User: How does a small protein grip a surface where greasy side chains lie among charged ones? The target is a YwqJ-like deaminase, possibly just one domain of it, and the binder is a 63-residue minibinder.

Target: MQHEPGTLLYDPATDKVGEYQDRSGPYAMLRPVGGGREWQADPTALRPATTQERLSAGVRAANQRARTDAPFLVDIGAPRPPVPTPDCAECVDLAARRADARATHDYSAETDANVLLRSHQRREHQD

Starting binder: SDDEIIINIAQEYIKTGNPGAADFFEKLVFLAKESKNPEIISLLKKAAKSEAERLLFREVFEN

Model: It has to cover the nonpolar patches while finding partners for the charges it buries. All structures and binding effects here are inferred by computation, not observed. In the starting model, the binder's helices 2 and 4 meet a target helix bearing D112, V115, L116, R118 and R122, while its helix 1 lies against the target's Q52, L55 and V59.

User: Say we put D23->E into the binder's helix 2. Gain, loss, or no real change in binding?

Model: A predicted gain. D23 rests on the target's T111 and forms a salt bridge with R118. Glutamate keeps both, and also reaches P79 and hydrogen bonds to N114, probably thanks to its extra methylene. This mutant becomes the parent sequence.

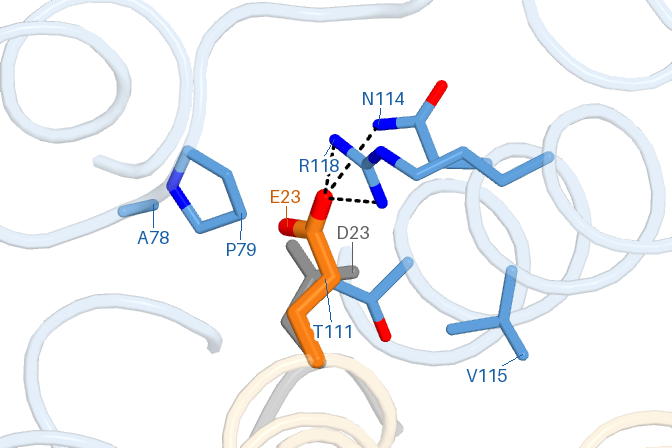
D23->E near the target's P79, T111, N114 and R118, with the old side chain gray, the new one orange and target residues blue. Here and below, any dashes link polar atoms that lie close in one sampled model; the text counts only contacts that most of the models share.

User: Does E26->Y, in the same helix, reduce the binder's affinity?

Model: Yes, predicted affinity falls sharply. E26 lies against the target's V115 and pairs with R118 and R122. The tyrosine mutant has no reliable docked position, perhaps because a neutral ring cannot balance those arginines. The parent sequence stays.

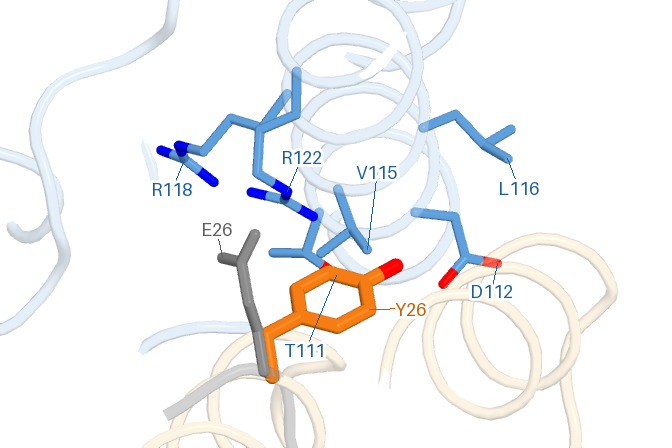
E26->Y overlaid on the parent pose, near the target's V115, R118 and R122.

User: For the E26->D mutant, which way does binding move, if at all?

Model: Steeply downward in the prediction, with no dependable pose. Aspartate keeps the charge but is a carbon shorter, which suggests that reach also matters for meeting the target's arginines. E26 is kept.

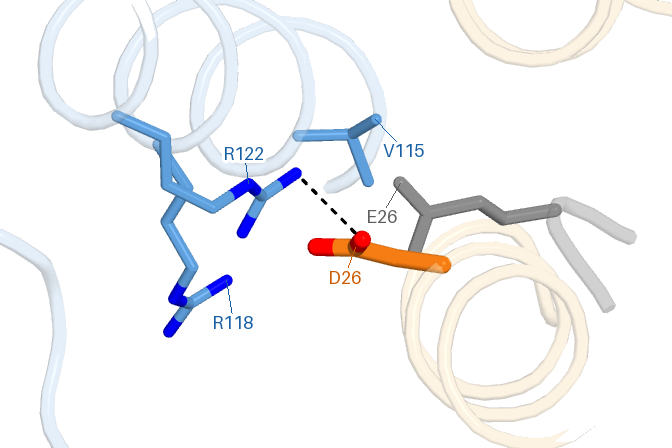
E26->D beside the target's V115, R118 and R122.

User: Suppose we make S50->K, in the loop before helix 4. Gain, loss, or no real change?

Model: A large predicted loss. S50 hydrogen bonds to the target's D112. Lysine might seem a natural partner for that acid, yet the mutant finds no convincing placement. The spot may suit a short hydroxyl better than a long chain, and serine stays.

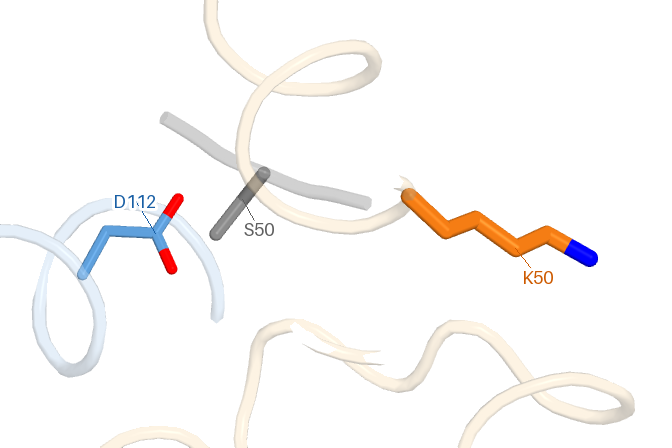
S50->K overlaid on the parent pose, beside the target's D112.

User: Does L55->P, in the binder's helix 4, lower affinity?

Model: Yes, it is expected to drop heavily, and the pose becomes uncertain. The leucine only grazes the target's L116, so that contact explains little. More likely proline, lacking a backbone NH, disturbs the helix. It is not adopted.

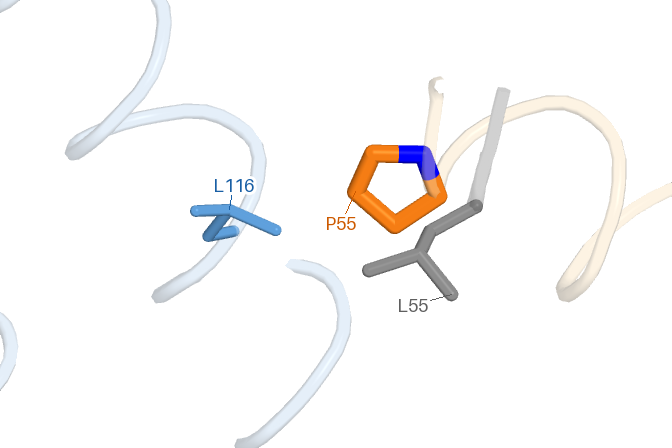
The binder's L55->P overlaid on the parent pose, beside the target's L116.

User: What direction does binding take with E51->Y/A52->L/E59->Q, all in helix 4?

Model: Far downward, as modelled, with no trustworthy pose. In the parent sequence, E51 pairs with the target's R97, A52 nestles against D112, V115 and L116, and E59 bonds to S119 and R122. Lost charge or added bulk could be responsible, but the effects cannot be separated. None is kept.

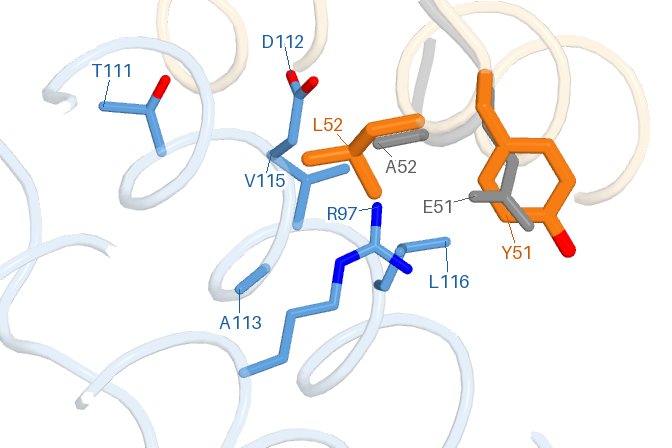
A52->L and E51->Y overlaid on the parent pose, near the target's R97, D112, V115 and L116.

User: Say we introduce E26->L/F30->H/E51->M. Does binding gain, lose or hold?

Model: It is predicted to lose badly, with no settled docking. The mutant removes acids facing the target's R118, R122 and R97, and replaces helix 2's F30, which leans on R122. That fits the earlier results at position 26 without singling out a substitution. The parent sequence stands.

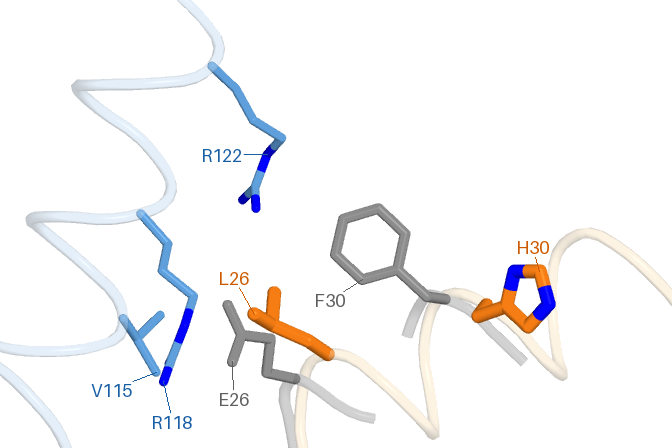
E26->L and F30->H overlaid on the parent pose, near the target's V115, R118 and R122.

User: Does A52->I on its own reduce affinity?

Model: Yes, strongly, by the prediction. Isoleucine touches the target's D112, V115 and L116 just as alanine does, but the binder shifts. Its A22 leaves T111 and D112, and its E23 leaves P79. The space apparently fits a methyl group, and more bulk displaces the neighboring helix. Alanine stays.

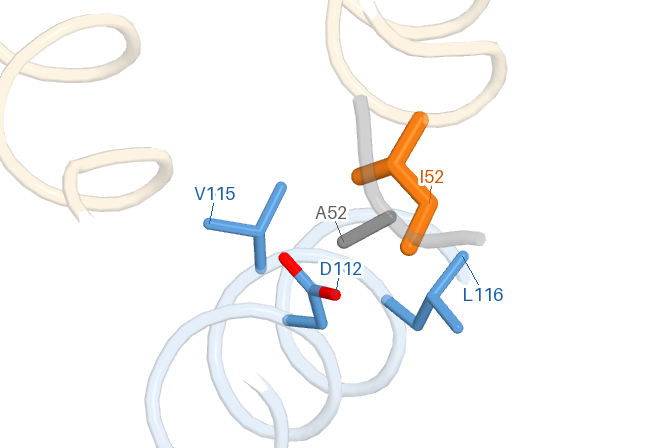
A52->I against the target's D112, V115 and L116.

User: For N8->S/E23->G/E59->A, which way does binding go?

Model: Sharply downward in the model, which cannot place the mutant reliably. N8 in helix 1 has no consistent target contact. The other substitutions strip away E23's bonds to the target's N114 and R118, and E59's to S119 and R122, making them the likelier causes. None carries forward.

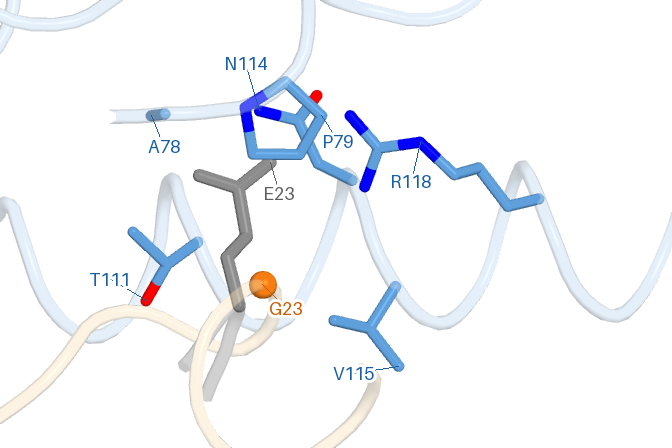
E23->G overlaid on the parent pose, near the target's P79, T111, N114 and R118.

User: Suppose we make E26->R. Gain, loss, or no real change?

Model: A large computed loss, without a credible pose. A positive side chain replaces the acid facing the target's R118 and R122, so repulsion probably adds to the missing salt bridges. Glutamate remains.

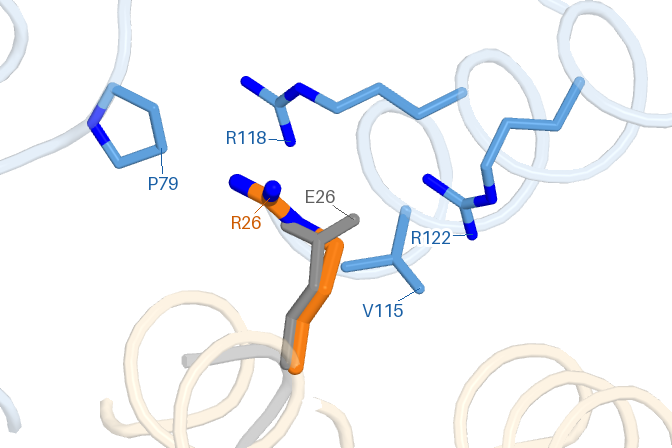
E26->R overlaid on the parent pose, near the target's V115, R118 and R122.

User: Does P19->G/F24->Y/L55->V weaken binding?

Model: No, it raises predicted affinity. In the loop before helix 2, P19 rests on the target's S108, whereas glycine only brushes S108 and A66. In helix 2, the ring at 24 keeps the target's V59 and trades A62 for G58 and I76. The binder's V55 sits against L116 more steadily than leucine did, and its E59 now packs against S119, though E23 loses P79. Better nonpolar fit may explain the gain, but no one substitution can take the credit. All three enter the parent sequence.

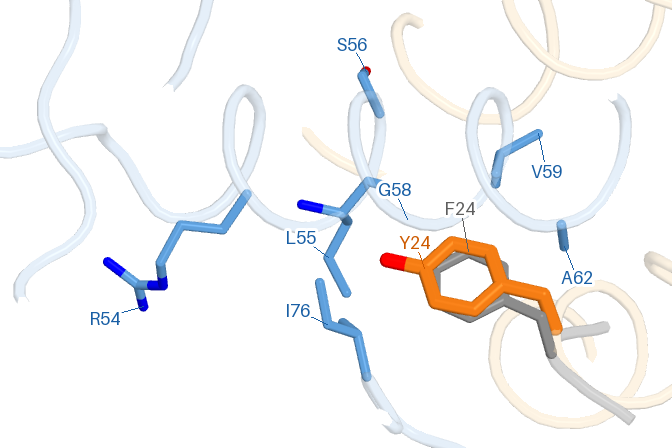
F24->Y near the target's G58, V59, A62 and I76.

User: For Y24->R/E26->W/E51->D, what is the direction of any change?

Model: Strongly downward, as predicted, with no secure pose. The mutant puts a charge where Y24 meets the target's nonpolar V59 and I76, removes the acid facing R118 and R122, and shortens the one facing R97. Any of these could contribute, and the parent sequence is unchanged.

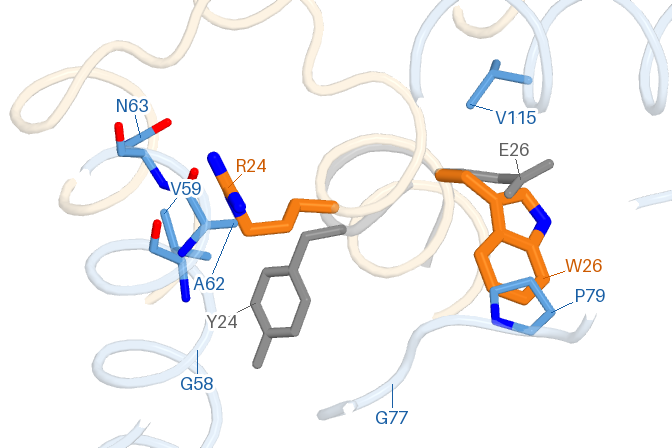
E26->W and Y24->R overlaid on the parent pose, near the target's G58, V59, P79 and V115.

User: Say we place A22->N in helix 2. Is that a gain, a loss or neither?

Model: A predicted loss, though a milder one. Alanine lies against the target's T111 and D112. Asparagine keeps those contacts and hydrogen bonds to both, as well as to the S108 backbone, so the contacts alone do not explain the result. Burying an amide may cost more than its bonds repay. A22 stays.

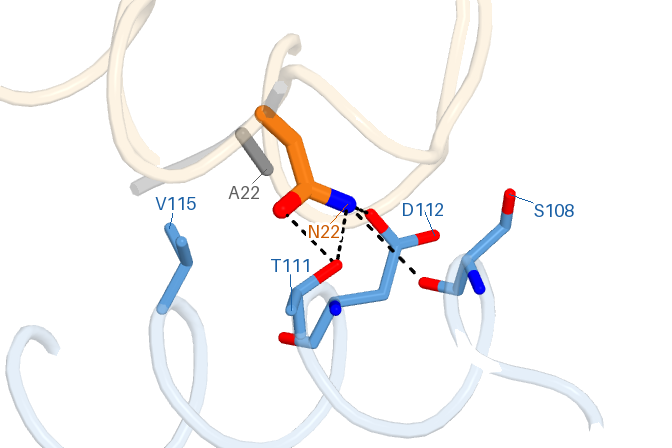
A22->N near the target's S108, T111 and D112.

User: Does I9->T/E26->K/L56->Q reduce affinity?

Model: Yes, greatly in the prediction, and the docking is unresolved. I9 in helix 1 touches the target's Q52 and L55, and L56 in helix 4 covers V115. Both turn polar while position 26 reverses its charge. Given the other mutants at 26, lysine could suffice, so this says little about the other positions. None is retained.

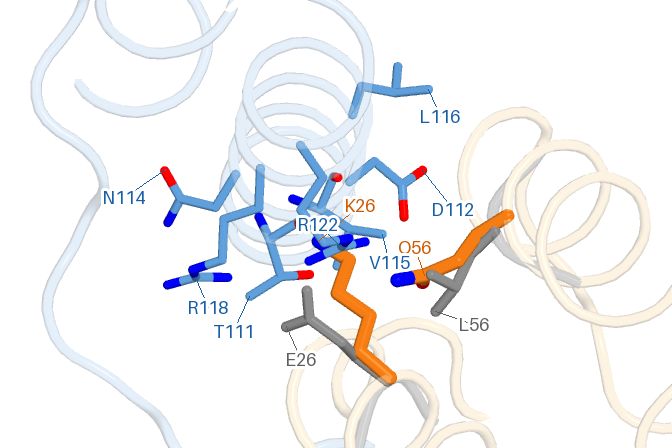
E26->K and L56->Q overlaid on the parent pose, near the target's V115, R118 and R122.

User: For I9->S alone, which way does binding move?

Model: Upward, with a large predicted improvement. The binder shifts, and where isoleucine met the target's Q52 and L55, serine lies against V74 and hydrogen bonds to its backbone. The binder's I5 moves from Q52 to L73 and V74, its A22 gains a backbone hydrogen bond to T111, and its Y24 leaves G58 and V59. A small hydroxyl seems to let helix 1 settle against this target loop. This is the new parent sequence.

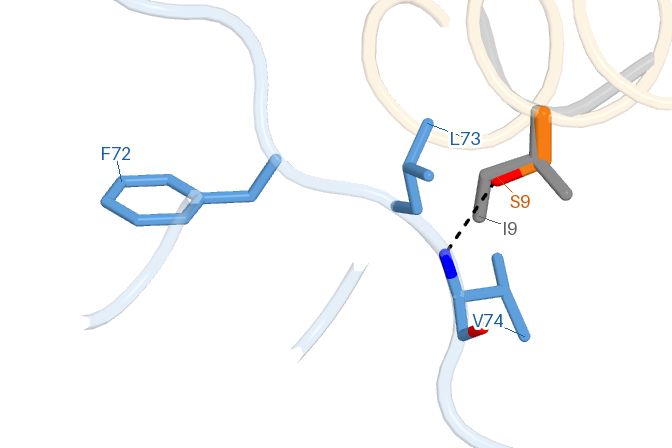
I9->S with the previous binder overlaid on the new pose, near the target's F72, L73 and V74.

User: Suppose we make L56->S. Gain, loss, or no real change?

Model: A large predicted loss. Leucine covers the target's V115, which serine hardly reaches. The binder shifts, and although its Y24 regains V59 and its E26 regains R122, I5 and S9 lose their hold on the L73–V74 loop. Nonpolar cover at V115 seems to steady the whole arrangement, so leucine stays.

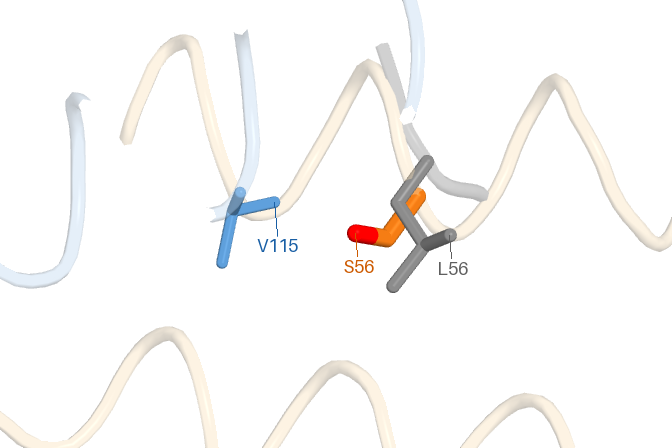
L56->S with the previous binder overlaid on the new pose, beside the target's V115.

User: Which design comes out best overall?

Model: The one carrying I9->S/P19->G/D23->E/F24->Y/L55->V. It is predicted to bind far better than the start, with a confidently modelled interface.

Final binder: SDDEIIINSAQEYIKTGNGGAAEYFEKLVFLAKESKNPEIISLLKKAAKSEAERVLFREVFEN

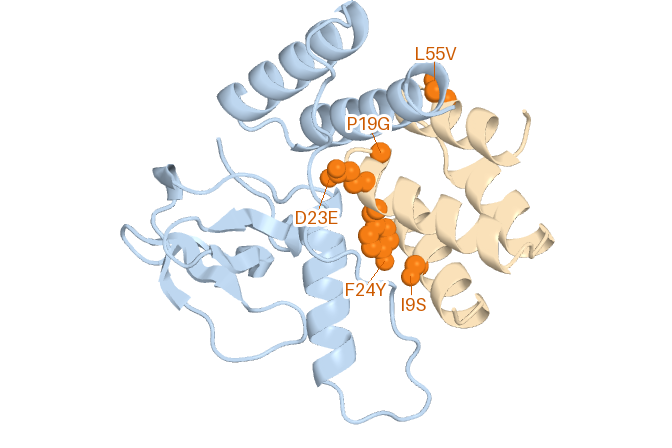
The whole final complex, with the target pale blue, the binder pale orange and side chains that differ from the start as orange spheres.

User: What does this target want from a binder?

Model: The predictions favor glutamates along its arginine-bearing helix. In the final model, the binder's E23 meets N114 and R118, E26 meets R118, and E59 meets S119 and R122, although position 59 is never varied alone. Beside them, the predictions favor small alanines at binder positions 22 and 52, serine at 50 for the target's D112, and leucine at 56 over V115, with V55 against L116.

At the target's L73–I76 loop, they favor serine at binder position 9, bonding to the V74 backbone. The binder's Y24 also bonds to that backbone, and its I5, L28 and L31 supply nonpolar contact with V74.

They disfavor every replacement tried for the binder's E26, even aspartate, along with extra bulk at 22 or 52, lysine at 50, proline within helix 4, and a small polar side chain at 56.